Biochemist: Which surface does this minibinder cover? The target is a bacterial MPN domain-containing protein: MTTRRYRLKLATWTVVREPGAPSPRTLDSPAAVAELARDFLRDHDDDKEHFWAIFLNSQNRYLLHTLVSLGTQSATLVHPREVLGPALREGAASVILVHNHPSGDPSPSREDLRLTRQLADAATLLDLRVHDHIIIGNGTGAWVSLAERGQI

The starting binder is: SDSLRSLLKELAKVVLLGPDESLKSLKNIKKRVKGLDNVSPETAEKFEELVDKFIEKAENGEPPTDEDLRELLKIAQ

Structural biologist: It covers a largely hydrophobic helical patch around the target's Pro80, Leu84, Leu88, Leu125 and Leu126, using its first and fourth helices. Residues we number above 77 are the target's; the rest are the binder's. All structures and binding outcomes here are computed, not measured.

Biochemist: Leu17 lies against Gly85, Leu88 and Arg89, and Leu69 against Pro80. What do Leu17 to Phe and Leu69 to Ala do to binding?

Structural biologist: They sharply weaken predicted binding, and no reliable pose emerges. The ring may crowd the target, or alanine may leave a gap; either could be responsible.

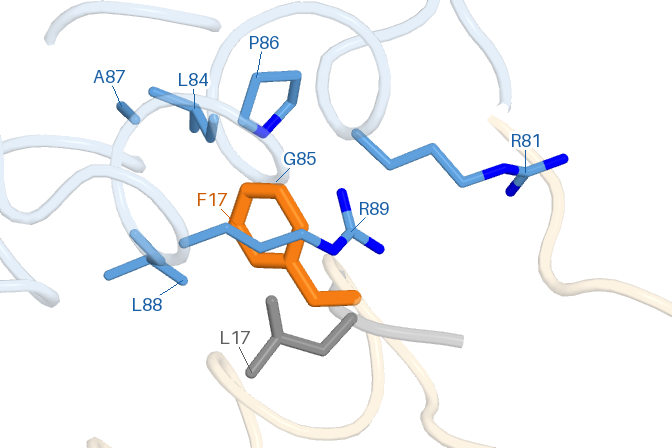
Leu17 to Phe overlaid on the earlier pose near Gly85, Leu88 and Arg89, with old side chains gray, new ones orange and target residues blue. Here and below, any dashes link polar atoms that lie close in one sampled model; the discussion ignores those that don't recur across predictions.

Biochemist: Val15 only grazes Arg81. Any binding penalty from Val15 to Asp?

Structural biologist: Yes, a large predicted penalty, with the pose left uncertain. So marginal a contact hardly explains it; perhaps valine supports the binder's own fold.

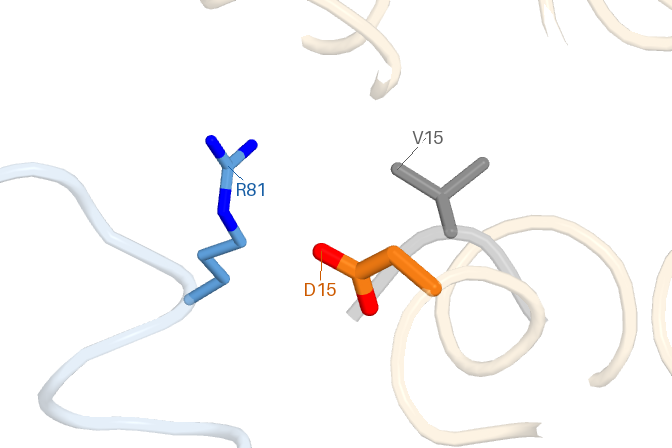
Val15 to Asp overlaid on the earlier pose near Arg81.

Biochemist: Asp66 hydrogen-bonds to His79 and touches Pro80, while Arg70 brushes Gln118. Do Asp66 to Ser and Arg70 to Asp leave binding unchanged?

Structural biologist: No, predicted binding goes up, and this becomes the working design. Ser66 makes backbone hydrogen bonds with His79 and Gln118, and both new side chains hydrogen-bond to Gln118. Short polar groups seem to suit its amide, though the mutations' contributions can't be separated.

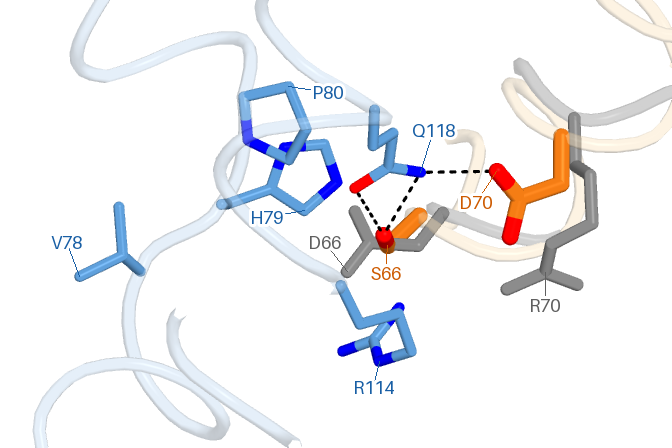
Asp66 to Ser and Arg70 to Asp, with His79, Pro80 and Gln118.

Biochemist: Leu16 nestles among Pro80, Arg81, Leu84 and Leu126, with Leu17 against Leu88. What's the likely effect of Leu16 to Gln with Leu17 to Phe?

Structural biologist: Likely a large loss in binding, with no trustworthy pose. A polar amide may be unwelcome among those leucines, but Phe17 is also suspect.

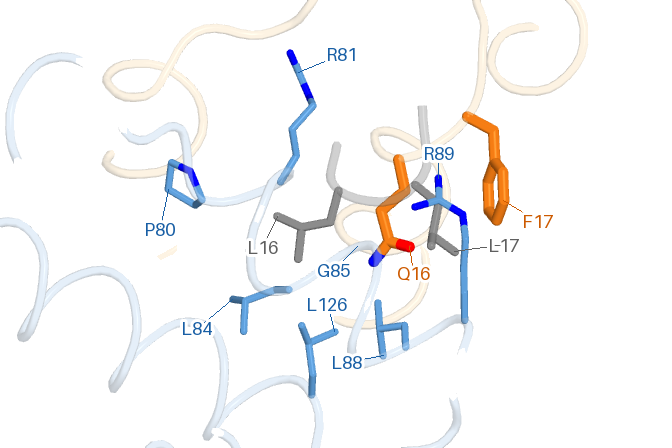
Leu16 to Gln and Leu17 to Phe overlaid on the earlier pose near Leu84, Leu88 and Leu126.

Biochemist: Arg5 touches Leu125 and hydrogen-bonds to Thr124's backbone; Thr65 skims His79. Do Arg5 to Leu and Thr65 to Leu make the association less stable?

Structural biologist: Yes, it is predicted to be less stable. Both leucines make only glancing contact, and Pro64 loses its backbone hydrogen bond to Arg81. Arginine's reach and hydrogen bonding may be missed.

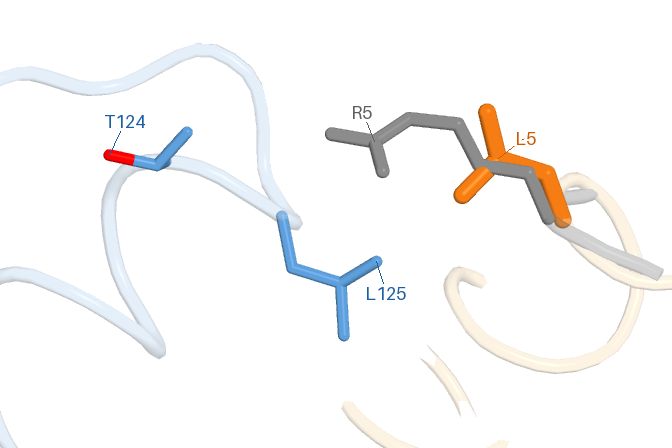
Arg5 to Leu, with Thr124 and Leu125.

Biochemist: Leu8 rests on Leu125. How does Leu8 to Ala compare with the working design?

Structural biologist: It probably underperforms. Alanine still touches Leu125, but presumably buries less hydrophobic surface or supports the binder's core less well.

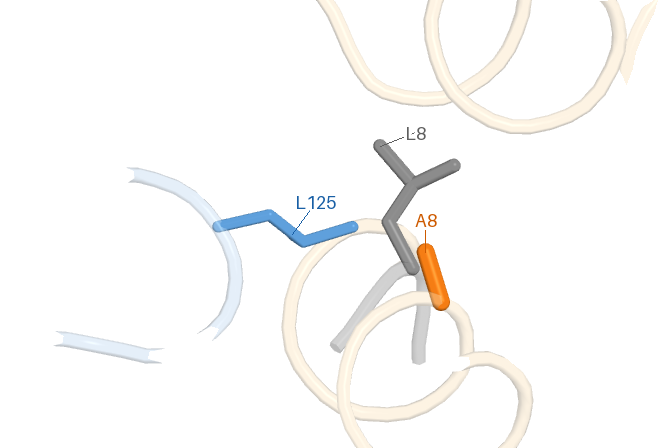
Leu8 to Ala, with Leu125.

Biochemist: Lys9 lies on Leu126 and forms a salt bridge with Asp127; Leu17 spans Gly85, Leu88 and Arg89. What do Lys9 to His and Leu17 to Lys do?

Structural biologist: They greatly weaken predicted binding. His9 hydrogen-bonds to Leu125's backbone but gives up the salt bridge. Lys17 packs only against Leu88 and brings positive charge near Arg89. Either could hurt.

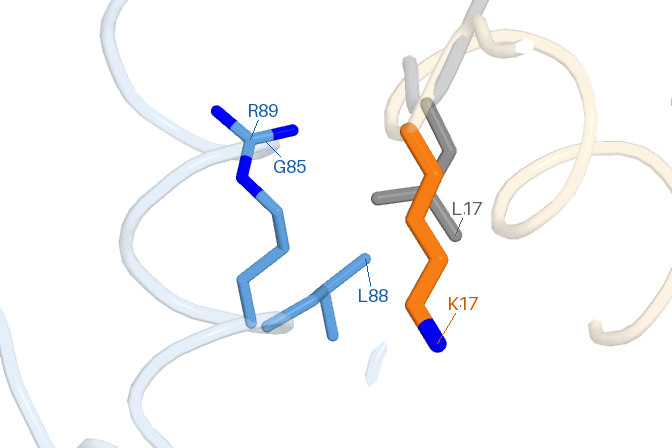
Leu17 to Lys, with Gly85, Leu88 and Arg89.

Biochemist: Lys9 pairs with Asp127, and Ser66 bonds to His79 and Gln118. Any penalty from Lys9 to Leu with Ser66 to Ala?

Structural biologist: Yes, a heavy one in the prediction. Leu9 keeps the Leu126 contact, and Ala66 keeps the backbone bonds and touches Pro80. The salt bridge and serine's hydroxyl bond both vanish, plausibly explaining the loss.

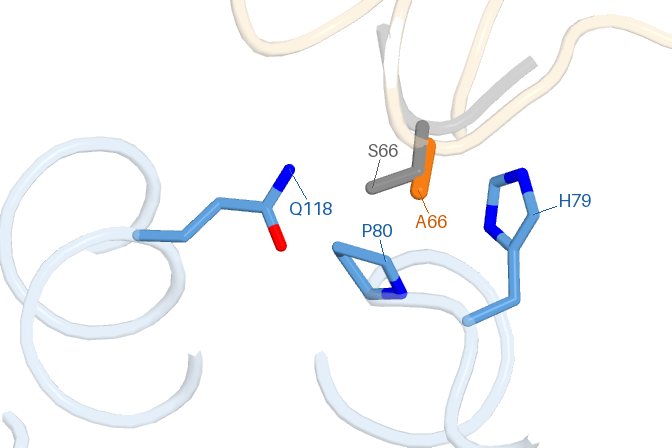
Ser66 to Ala, with His79, Pro80 and Gln118.

Biochemist: Leu16 contacts Pro80, Arg81, Leu84 and Leu126. Does Leu16 to Val leave binding unchanged?

Structural biologist: No, computed binding goes up, and Val16 joins the working design. It trades Pro80 for Gly85, while Ala12 settles onto Leu125 and Leu126. A shorter hydrophobic side chain may let the helix seat more closely.

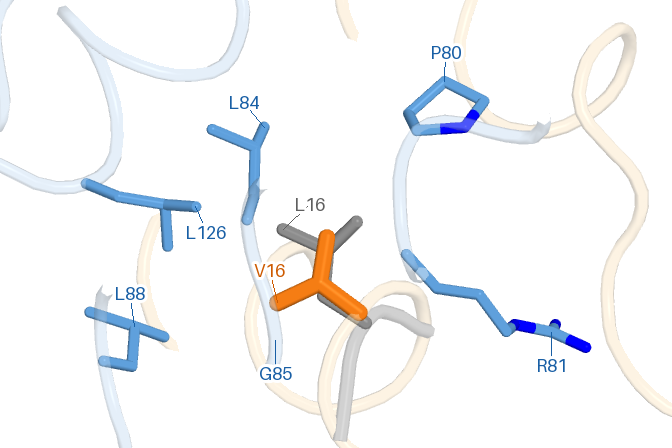
Leu16 to Val, with Pro80, Arg81, Leu84, Gly85 and Leu126.

Biochemist: Ala12 touches Leu125 and Leu126; Lys34, in the second helix, has no lasting target contact. What's the likely effect of Ala12 to Leu with Lys34 to Pro?

Structural biologist: Likely no real change in binding, so neither is kept. Leu12 also reaches Ala122, but Val16 loses Leu126 and Leu69 loses Ala122, perhaps cancelling the benefit. Pro34 stays off the interface.

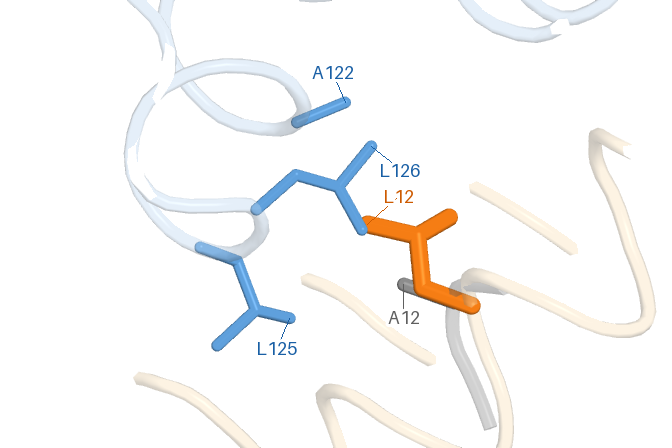
Ala12 to Leu, with Ala122, Leu125 and Leu126.

Biochemist: Ala12 still sits on those leucines, and Asp20, in a loop, makes no steady contact. Do Ala12 to Leu and Asp20 to Pro make the association less stable?

Structural biologist: No, predicted stability is about the same, and the working design stands. Pro20 doesn't engage the target. Again Leu12 gains Ala122 as Val16 loses Leu126, suggesting an even trade.

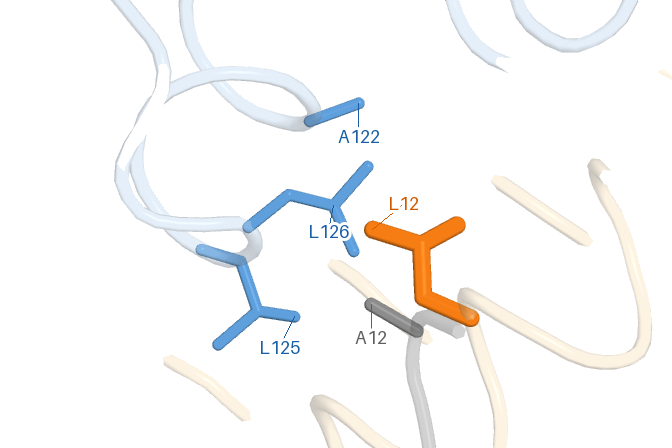
Ala12 to Leu beside Ala122, Leu125 and Leu126.

Biochemist: Asp70 hydrogen-bonds to Gln118, and Leu72 barely reaches Leu125. How does a variant with Asp70 to Thr and Leu72 to His compare?

Structural biologist: It probably underperforms the working design by far. Thr70 loses the hydrogen bond. His72 leans on Leu125, while Arg5 loses its hold on Leu125 and Asp127. The missing bond or an intruding polar ring could be responsible.

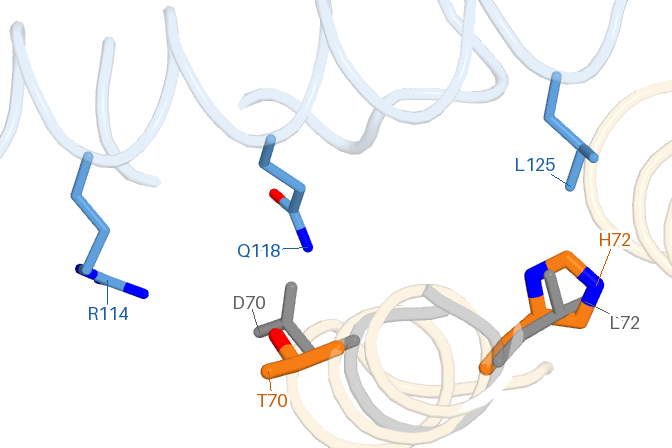
Asp70 to Thr and Leu72 to His, with Arg114, Gln118 and Leu125.

Biochemist: Lys9 meets Leu126 and Asp127, and Leu17 now touches just Leu88. What do Lys9 to Glu and Leu17 to Tyr do?

Structural biologist: They weaken predicted binding. Tyr17 retains Leu88, but Glu9 places a negative charge beside Asp127. Repulsion is a plausible cause, though tyrosine may contribute.

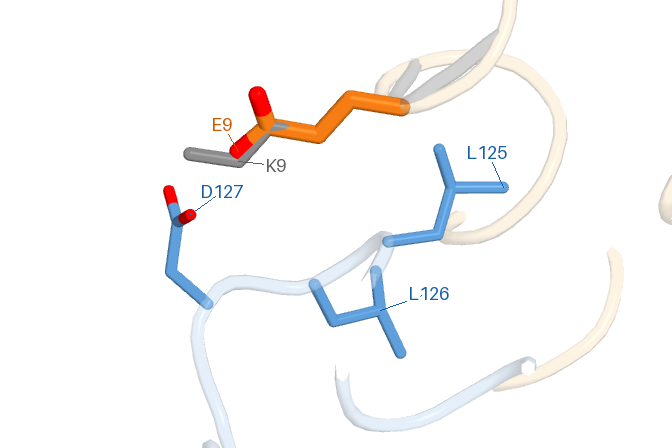
Lys9 to Glu near Leu125, Leu126 and Asp127, with the old binder overlaid on the new pose.

Biochemist: Ala12 contacts Leu125 and Leu126, and Leu69 contacts Pro80, Gln118 and Ala122. Any penalty from Ala12 to Leu with Leu69 to Val?

Structural biologist: None; it's a predicted bonus, and both enter the working design. Leu12 extends to Ala122, while Val69 touches only Pro80. Since Leu12 brought no gain in its earlier pairings, valine may be making room for it.

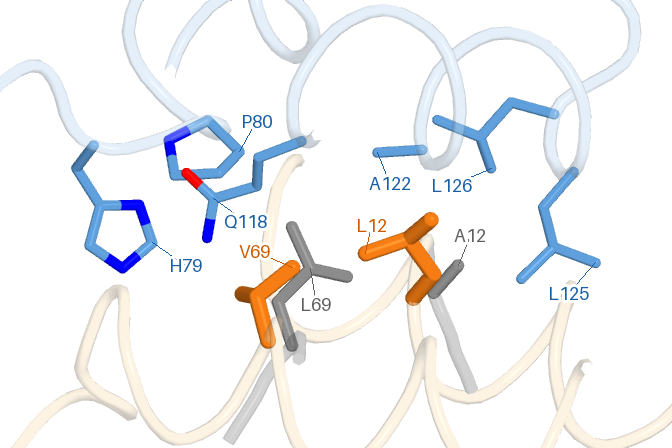
Ala12 to Leu and Leu69 to Val, with Pro80, Gln118, Ala122, Leu125 and Leu126.

Biochemist: Arg5 rests on Leu125, and Leu73 on Gln118, Asp121 and Ala122. Do Arg5 to Ala and Leu73 to His leave binding unchanged?

Structural biologist: No, predicted binding drops steeply. Ala5 loses touch with the target, His73 keeps only Asp121, and Leu8 and Lys9 slip off Leu125. Thinner packing at either site could explain it.

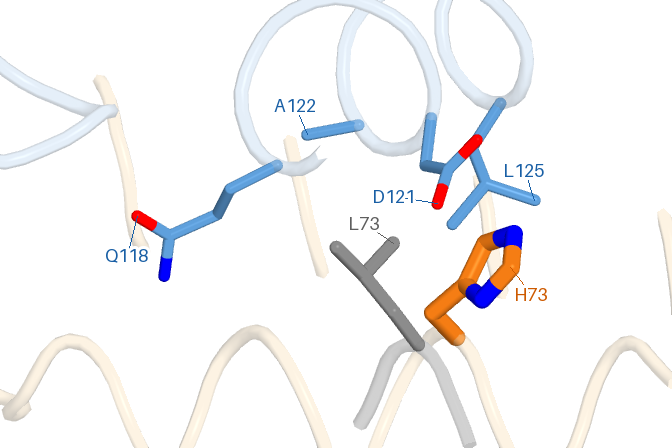
Leu73 to His, with Gln118, Asp121, Ala122 and Leu125.

Biochemist: With Leu73 against Gln118, Asp121 and Ala122, what's the likely effect of Leu73 to Phe alone?

Structural biologist: Likely a large loss in binding. The ring exchanges Gln118 for Leu125, while Leu8 loses Leu125 and Ser66 loses its backbone bond to His79. Its bulk may disturb the surrounding fit.

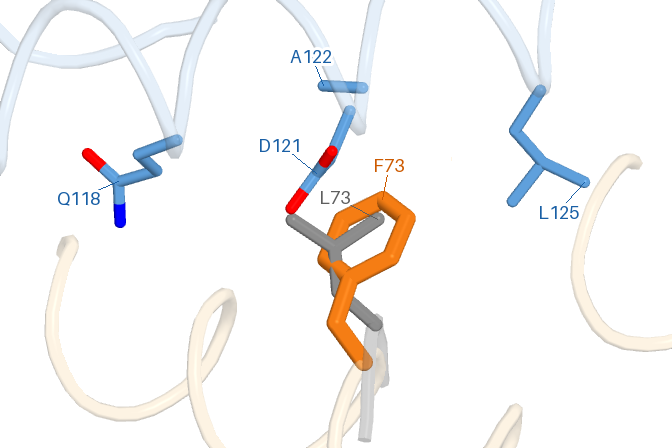
Leu73 to Phe, with Gln118, Asp121, Ala122 and Leu125.

Biochemist: Arg5 covers Leu125, and Leu73 has those same partners. Do Arg5 to Asn and Leu73 to Phe make the association less stable?

Structural biologist: Yes, much less stable in the prediction. Asn5 hardly reaches Leu125, and Phe73 shifts the contacts much as before. Phenylalanine alone is already costly, so this says little about asparagine.

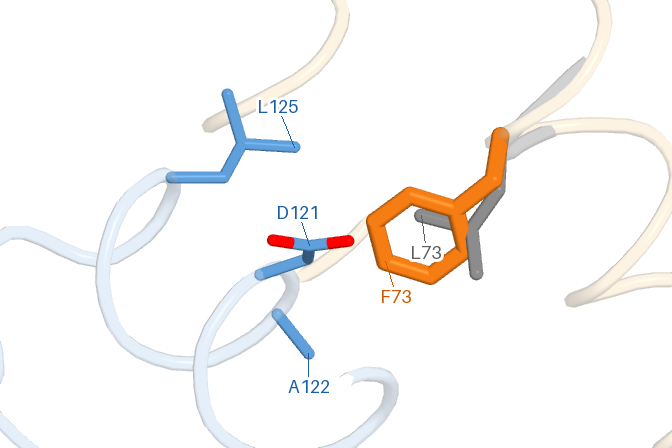
Leu73 to Phe near Asp121, Ala122 and Leu125, with the old binder overlaid on the new pose.

Biochemist: How does Leu73 to Pro, at that spot against Gln118, Asp121 and Ala122, compare with the working design?

Structural biologist: It probably underperforms. Proline retains only Asp121, and the hydrogen bonds from Pro64 to Arg81 and from Ser66's side chain to Gln118 disappear. It likely fills the site poorly and may distort the helix.

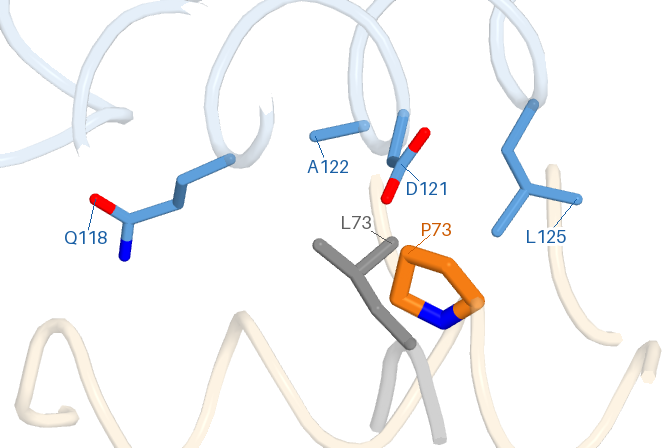
Leu73 to Pro, with Gln118, Asp121, Ala122 and Leu125.

Biochemist: Which design comes out best overall?

Structural biologist: The one carrying Ala12 to Leu, Leu16 to Val, Asp66 to Ser, Leu69 to Val and Arg70 to Asp. It has a confidently modelled interface and is predicted to bind far better than the start. Its sequence is: SDSLRSLLKELLKVVVLGPDESLKSLKNIKKRVKGLDNVSPETAEKFEELVDKFIEKAENGEPPTSEDVDELLKIAQ

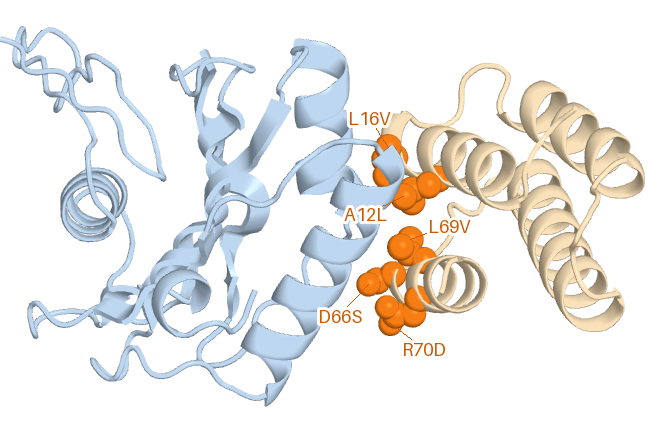
The final complex, with the target pale blue, the binder pale orange and the mutated side chains as orange spheres.

Biochemist: So what does this target want from a binder?

Structural biologist: The predictions favor aliphatic side chains of closely matched size: Leu8 and Leu12 over the target's Leu125, Val16 by Leu84 and Gly85, Leu17 on Leu88, Val69 on Pro80, and Leu73 against Gln118, Asp121 and Ala122. Around them, they favor a long Arg5 across Leu125, a positive Lys9 facing Asp127, and short polar Ser66 and Asp70 bonding to Gln118, with backbone bonds from Pro64 and Ser66 securing the His79 region.

They disfavor alanine at binder position 8, aspartate at 15, and phenylalanine or proline at 73. Negative charge facing Asp127, glutamine at 16, and aromatic rings or lysine at 17 also look best avoided, though that evidence comes only from paired mutations.